# Tuning a minibinder for protein-L-isoaspartate O-methyltransferase

The target is protein-L-isoaspartate O-methyltransferase.

Target sequence: MAEDDKVFRRARERLVERLKSLGYIRSNRVAEAMLKVPRHEFVPEDLRDRAYVDSPLPIGRGQTISAPHMVAIMTELLDPRPGHKVLEVGAGSGYHAAVVAELVKPDGRVITVERIPELADFARNNLKKTGYDRFVKVLVGDGTKGYPPEAPYDRILVTAGAPDVPESLLEQLKPGGKMVIPVGDRHMQELWLVEKTEDGEIRRRRHGGCAFVPLIGEEGFQEPES

Starting binder sequence: MRELMEKADKKFLEWIEKEIPGKNLDGEKKLFEIVFDKAGELLEEFEDDLKDKSEVEREHPGNYFYVLLYQRLFEEQQRRKQ

In silico complex, binder last:
């Protein structure tokens, strides 16, 4: 392991241990996934030495990579399993998709829809250089409409704040499936766990406050005053 | 928490108007440094207000300020391109 890789590995280990001690990582599976995925390869080059600070970081175009504790919280709630097909709305840097990929591989897949073409390219490059492009497909489009050609999904992860749960995403969630989504206004949201029962009933539970960038799209927020 | 975010946003906009003209906003590292310092100042300023909030809100106040500040600085970057 190159000397820089050893420094990053140690920083990642310390971060994961802290997230466990604070109760944000609660399962060995999520701990192992976050240990395996090299977060520093999913941030802009000039921020690599900040990758393991427990904070959101800017990735361009007004977007951020979520803080490690939020990734942990959302991933624990989402509970992806081997073989699952997962839709992500908002690829960003590709980091969260890679974490989910570790939990669903080898037979599972992540489909992630990114509204901003330049960020989709960024995510694709990051996934390729880390080998997660084998499990993650990045598409450019309006993620509030989901991605019907691969529907239904075992799990849906939304990494931007929506004004409500998009109806298209509910339709594309399998019976027995789970969705994790921030719901609220443009600046402050609550994290929701949405479950579809085997007989199709929708249940929603709140899991604390959060702040994500706005989910822009037909079933989300509209572009601000354009 | 909403009221706290609105107070912080007013201070962000005032600060951007007064202190950001002429500053280099190019590069994600520069944005991180600017936001991290300013969010830290606001966390200290609003410390008493935060004591009355839920345990979750008190544990992660930086997320609320960081994301807002990045959005406001992005808007300033777009304004400069016009």
């Amino acid at each position: 392991m190159a000397e820089d890789d050893k420094v990053f590995r140690r920083a990642r280990e310390r971060l994961v241990e802290r997230l466990k001690s604070l109760g944000y990582i609660r399962s060995n599976r999520v701990a192992e996934a976050m240990l395996k995925v090299p977060r520093h390869e999913f941030v802009p080059e000039d921020l690599r030495d900040r990758a393991y600070v427990d904070s959101p970081l800017p990735i361009g175009r007004g977007q951020t990579i979520s803080a490690p504790h939020m990734v942990a919280i959302m991933t624990e709630l989402l509970d992806p399993r081997p073989g699952h097909k997962v839709l992500e709305v908002g690829a960003g840097s590709g980091y969260h998709a890679a974490v989910v990929a570790e939990l669903v591989k080898p037979d599972g897949r992540v489909i992630t829809v990114e509204r901003i073409p330049e960020l989709a390219d960024f995510a694709r490059n990051n996934l390729k250089k880390t080998g997660y492009d084998r499990f993650v497909k990045v598409l450019v489009g309006d993620g509030t409409k989901g991605y019907p050609p691969e529907a239904p999904y075992d799990r849906i992860l939304v990494t931007a704040g929506a004004p409500d749960v998009p109806e298209s995403l509910l339709e594309q969630l399998k019976p027995g499936g789970k969705m994790v989504i921030p719901v609220g206004d443009r600046h402050m949201q609550e994290l929701w766990l949405v479950e579809k029962t085997e007989d199709g009933e929708i249940r929603r539970r709140r899991h604390g406050g959060c702040a994500f960038v706005p989910l822009i799209g037909e079933e989300g927020f509209q572009e601000p005053e354009s | 928490m909403r009221e706290l975010m609105e107070k912080a946003d007013k201070k962000f906009l005032e600060w951007i108007e007064k202190e950001i003209p002429g500053k280099n906003l190019d590069g994600e590292k520069k944005l991180f440094e600017i936001v991290f310092d300013k969010a830290g100042e606001l966390l200290e300023e609003f410390e008493d207000d935060l004591k009355d909030k839920s345990e979750v809100e008190r544990e992660h106040p930086g997320n609320y300020f960081y994301v807002l500040l990045y959005q406001r600085l992005f808007e300033e970057q777009q304004r400069r391109k016009q």

All structures and binding effects described here are computed predictions, not laboratory measurements.

## 1. E28Q/Y66M

Binder E28 touches target P44, L47 and P58 and hydrogen-bonds to G60's backbone, while binder Y66 rests on target S55 and P56. Would E28Q/Y66M hurt how the binder sticks?

No, it should help, and this mutant becomes the parent sequence. Q28 moves its hydrogen bond to target D46, and M66 only grazes the surface. Binder L31, Y70 and Q71 gain contacts while some others lapse, so the helices may settle better, though neither change can be credited alone.

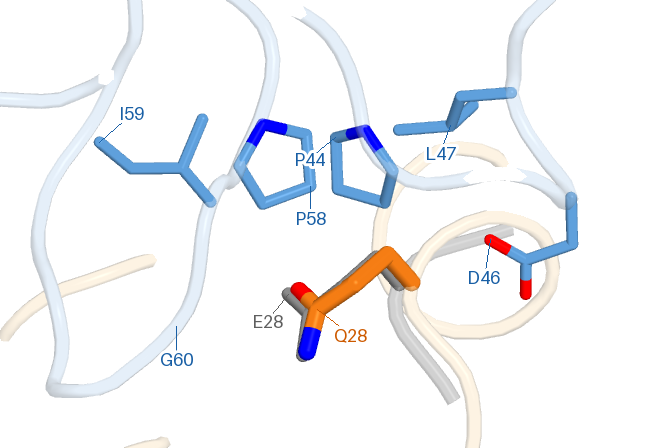
E28Q near target P44, D46, L47 and P58, with the old side chain gray, the new one orange and target residues blue. In every panel, a dashed line is a polar contact in that particular model; the description keeps to bonds found in a majority of the models.

## 2. E6L/Q71L

Binder E6 has no stable partner, and Q71 lies against target V213 and P214. Could E6L/Q71L weaken the interaction?

Unlikely; it should stay similar, so the parent sequence is kept. L6 reaches target H187, while L71 retains only P214. The gain and loss may offset each other.

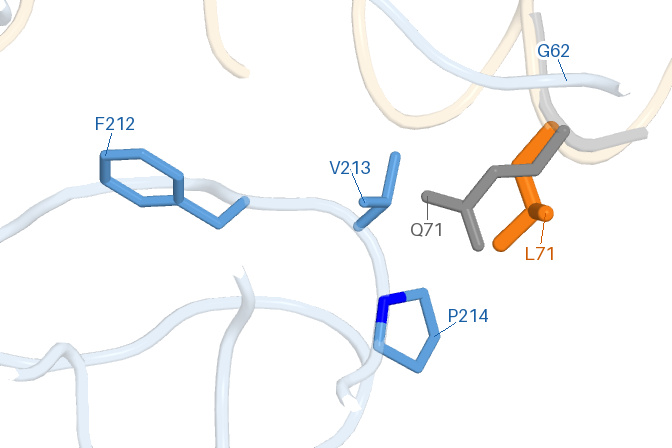
Q71L beside target F212, V213 and P214.

## 3. K29I/F32I

On binder helix 2, K29 contacts target D46 and forms a salt bridge with D49, while F32 covers target L47, R50, L57 and P58. Does K29I/F32I lose affinity?

Yes, a large loss is predicted. I29 touches target D46 and L47 but cannot pair with D49, and I32 misses L57. Lost charge and shorter reach probably both matter.

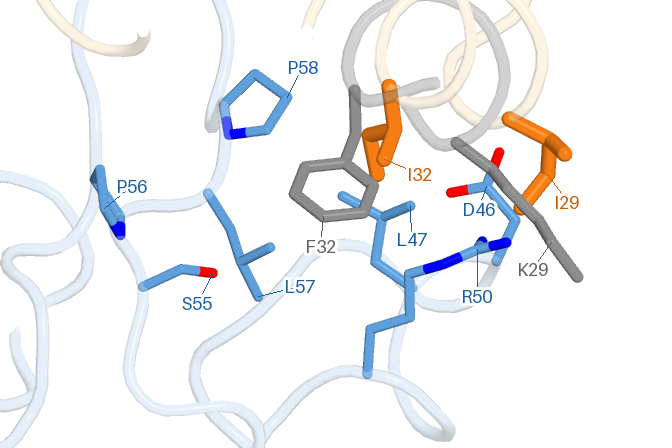
K29I/F32I near target D46, L47, R50, L57 and P58.

## 4. V67W/Q71W

On binder helix 3, V67 meets target P56, A211 and F212, and Q71 meets target V213 and P214. Would V67W/Q71W hurt binding?

Yes, it is predicted to hurt badly. W67 trades target F212 for a hydrogen bond to T64, and W71 keeps only P214. The contacts do not explain so large a drop, though two bulky rings may crowd the site.

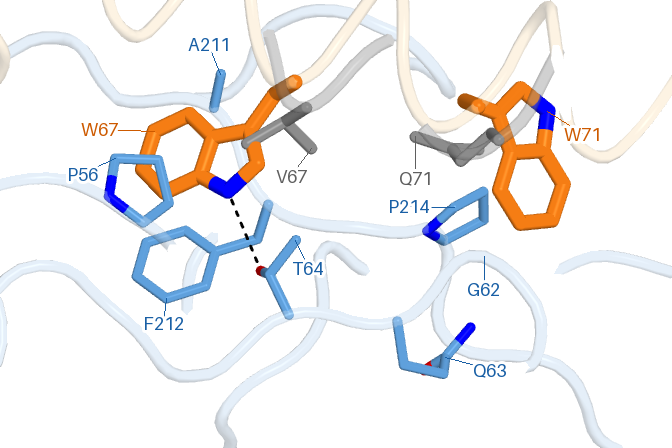
V67W/Q71W with target P56, T64, A211 and P214.

## 5. F12I/Y64M

Binder F12, in helix 1, makes no lasting target contact. Binder Y64 touches target M188, C210 and A211, hydrogen-bonding to C210's backbone. Could F12I/Y64M weaken the interaction?

Unlikely; it should strengthen it, and this mutant becomes the parent sequence. M64 keeps only target C210 and A211, I12 stays uninvolved, and binder R2 and E6 gain packing against target D185 and H187, respectively. Slimmer side chains may let helix 1 sit closer, but either change could be responsible.

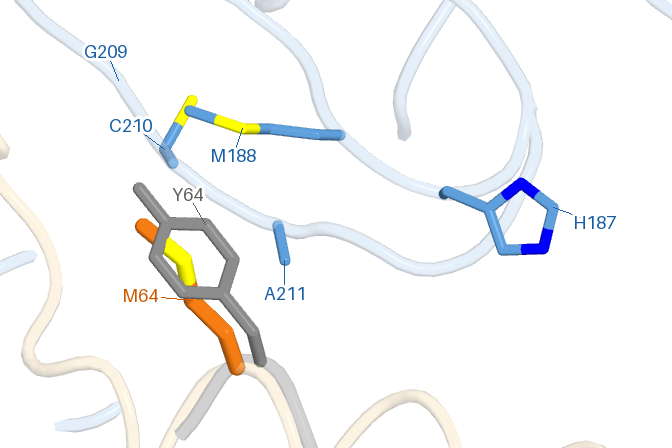
Y64M next to target M188, C210 and A211.

## 6. E57D/V67S

Binder loop residue E57 hydrogen-bonds to target G209's backbone, and V67 sits against target P56 and F212. Does E57D/V67S lose affinity?

No, predicted affinity is preserved, and the parent sequence stays. D57 merely brushes target Y24, but S67 bonds to target A211's backbone, and binder E59 adds a bond to target G209. These polar contacts may compensate for those lost.

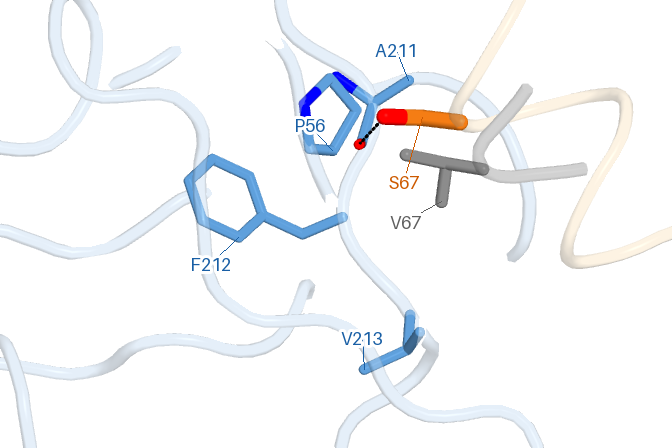
V67S among target P56, A211 and F212.

## 7. H60I/Y70Q

Binder H60 leans on target H69. Binder Y70 spans target L57, P58 and T64 and hydrogen-bonds to P56's backbone. Would H60I/Y70Q hurt how the binder sticks?

Yes, it is expected to hurt. I60 shifts to target Y24, and Q70 holds only P58. Losing the broad tyrosine ring is a plausible cause, although the loop change may contribute.

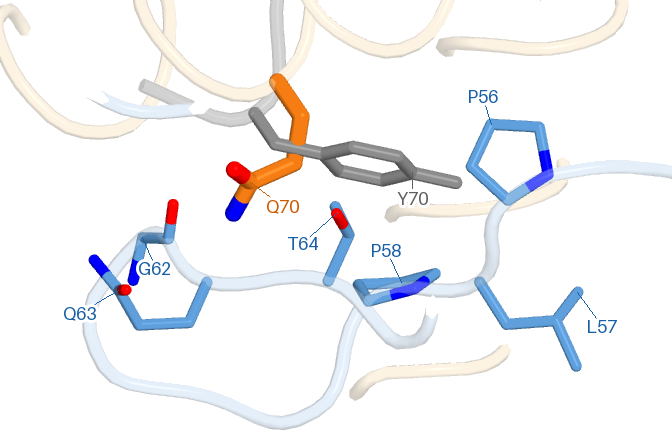
Y70Q facing target P56, L57, P58 and T64.

## 8. E59R/Q71R

Binder E59 hydrogen-bonds to target H69 and G209 and touches M70 and C210, while binder Q71 touches target V213. Could E59R/Q71R weaken the interaction?

Unlikely; little difference is predicted, and neither change is kept. R59 reaches target I73 and the backbones of H207 and G209, while R71 finds target R186 and P214. The long arginines seem to exchange old contacts for comparable ones.

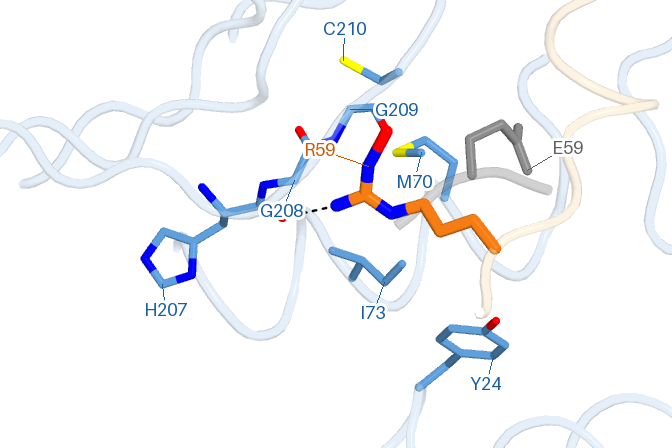
E59R near target M70, I73, H207 and G209, with the old binder overlaid on the new pose.

## 9. K29L/Y70N

Binder K29 engages target D46, L47 and D49, and Y70 engages target P56 through P58 and T64. Does K29L/Y70N lose affinity?

Yes, computed affinity falls. L29 retains target D46 and L47 but loses the salt bridge. N70 bonds to the backbones of target G62 and Q63 but gives up P56 and L57. The new bonds apparently cannot make up for removing both the charge and the ring.

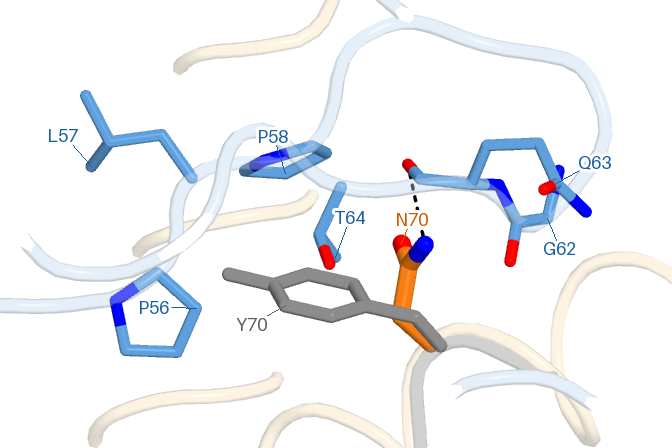
Y70N beside target P58, G62, Q63 and T64.

## 10. R2K/F32E

Binder R2 pairs with target D185 and touches M188, while binder F32 lies across target L47, R50, L57 and P58. Would R2K/F32E hurt binding?

No, there is likely no real effect, so the parent sequence stands. K2 preserves the salt bridge. E32 still reaches target L47, L57 and P58, and a new salt bridge to R50 may compensate for the missing ring.

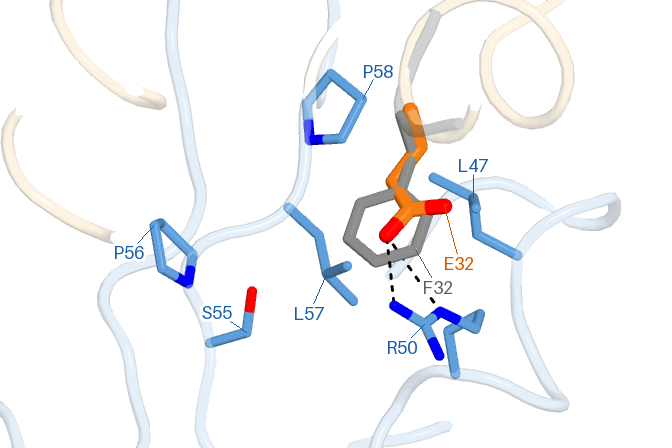
F32E against target L47, R50, L57 and P58.

## 11. K29Y/V56D

Binder K29 pairs with target D49 beside D46 and L47, and binder V56 shares a backbone hydrogen bond with target G209. Could K29Y/V56D weaken the interaction?

Yes, it likely weakens it greatly. Y29 only skims target P58 and T64, D56 has no consistent partner, and binder F32 loses target P58. Such scattered losses suggest that the whole binder shifts.

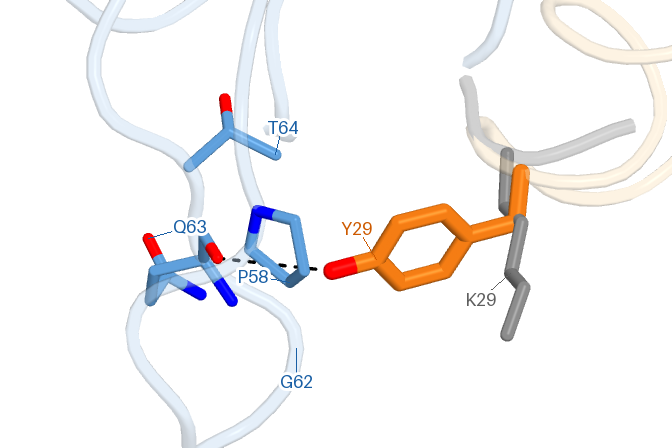
K29Y near target P58 and T64, with the old binder overlaid on the new pose.

## 12. K29F/F32A

Binder K29 and F32 share target L47, with the lysine also reaching D46 and D49, and the ring R50, L57 and P58. Does K29F/F32A lose affinity?

Yes, the predicted loss is severe. No reliable bound arrangement emerges, so the new contacts are unknown. Removing the charge at 29 and most of the side chain at 32 may leave helix 2 unanchored.

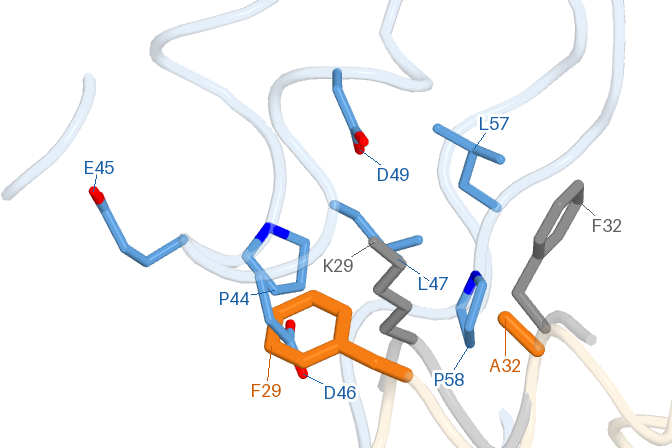
K29F/F32A placed on the parent's pose, near target D46, L47, D49 and P58.

## 13. M5H/K29Y

Binder M5, in helix 1, touches target M188, while K29 contacts target D46, L47 and D49. Would M5H/K29Y hurt how the binder sticks?

Yes, it should hurt considerably. H5 bonds to target H187, which binder E6 and D9 release. Y29 bonds to target R50 but lacks the D49 salt bridge. As in the other K29 mutants, the missing charge is a likely culprit.

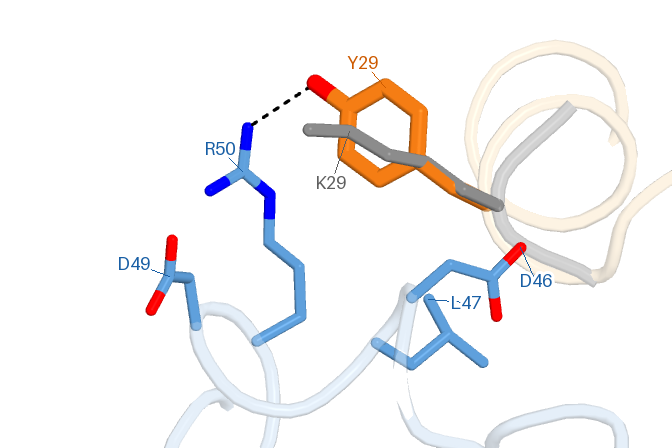
K29Y with target D46, L47, D49 and R50.

## 14. N63R/M66L

On binder helix 3, N63 rests on target P56, and M66 grazes target S55 and P56. Could N63R/M66L weaken the interaction?

Yes, it likely does. R63 gains a salt bridge to target D54, and L66 settles against P56, yet binder R2, E6 and K29 each lose some packing. The local gains may come at the expense of fit elsewhere.

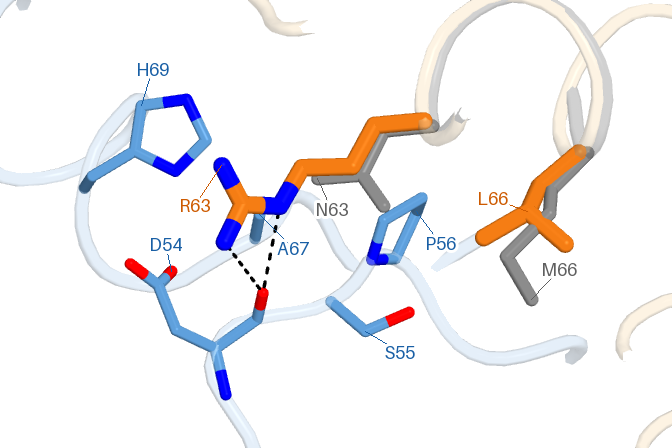
N63R/M66L beside target D54, P56 and H69.

## 15. F32I/M66L

Binder F32 covers target L47, R50, L57 and P58, whereas binder M66 hardly reaches target S55 and P56. Does F32I/M66L lose affinity?

Yes, modelled affinity drops. L66 meets target P56, but I32 loses L57 and P58, and binder K29 loses contacts too. Branched isoleucine may be too short for this patch, although M66L also appears in the preceding mutant and could share the blame.

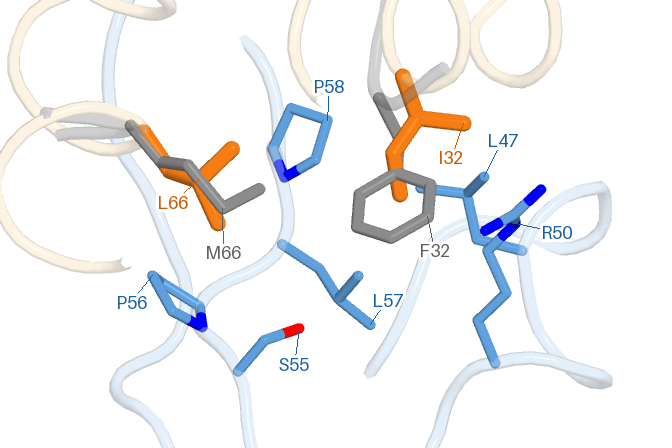
F32I/M66L near target L47, R50, P56, L57 and P58.

## 16. Q71N/F74D

Binder Q71 touches target V213, and F74, farther along helix 3, lies on target R61 and G62. Would Q71N/F74D hurt binding?

No, probably not appreciably, and the parent sequence is retained. N71 bonds to target F212's backbone, while D74 keeps G62. The ring at 74 seems dispensable here, perhaps because new hydrogen bonds compensate.

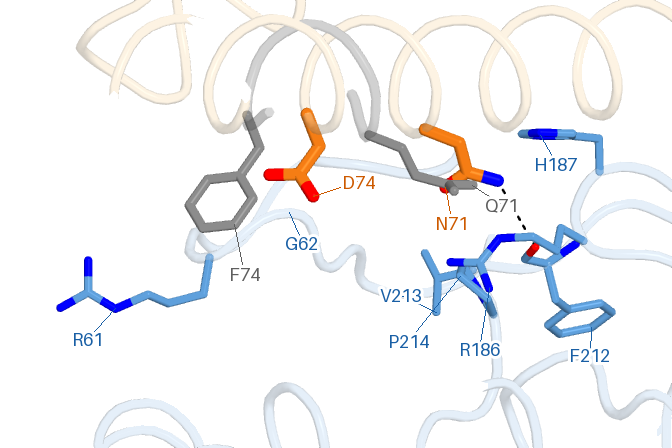
Q71N/F74D with target R61, G62, F212 and V213.

## What this target wants from a binder

The best design is mutant 5, carrying F12I/E28Q/Y64M/Y66M, and it is predicted to bind far better than the start.

Final sequence: MRELMEKADKKILEWIEKEIPGKNLDGQKKLFEIVFDKAGELLEEFEDDLKDKSEVEREHPGNMFMVLLYQRLFEEQQRRKQ

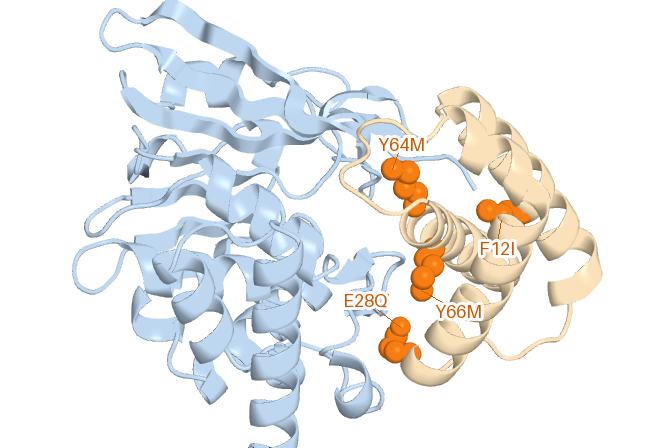
The final complex, with the target pale blue, the binder pale orange and side chains that differ from the start as orange spheres.

On binder helix 2, the predictions favor lysine at 29, facing target D46 and D49. Position 32 needs to reach target L47, L57 and P58, as phenylalanine does, or as glutamate does while pairing with R50. On helix 3, they favor tyrosine at 70, spanning target P56 through P58 and T64. Methionines at binder 64 and 66 do well alongside I12 and Q28, though changes made in pairs leave individual roles uncertain.

The binder loop from 56 to 60 lies along target G209 and H69, and either arginine or lysine at binder position 2 pairs with target D185. Binder position 67 accepts valine or serine, 71 accepts leucine, arginine or asparagine, and 74 tolerates aspartate.

The predictions argue against hydrophobic or aromatic replacements for binder K29, isoleucine or alanine at 32, amides at 70, leucine at 66 in the pairings tried, and tryptophans at both 67 and 71. They favor preserving the main anchors over adding a contact at their expense.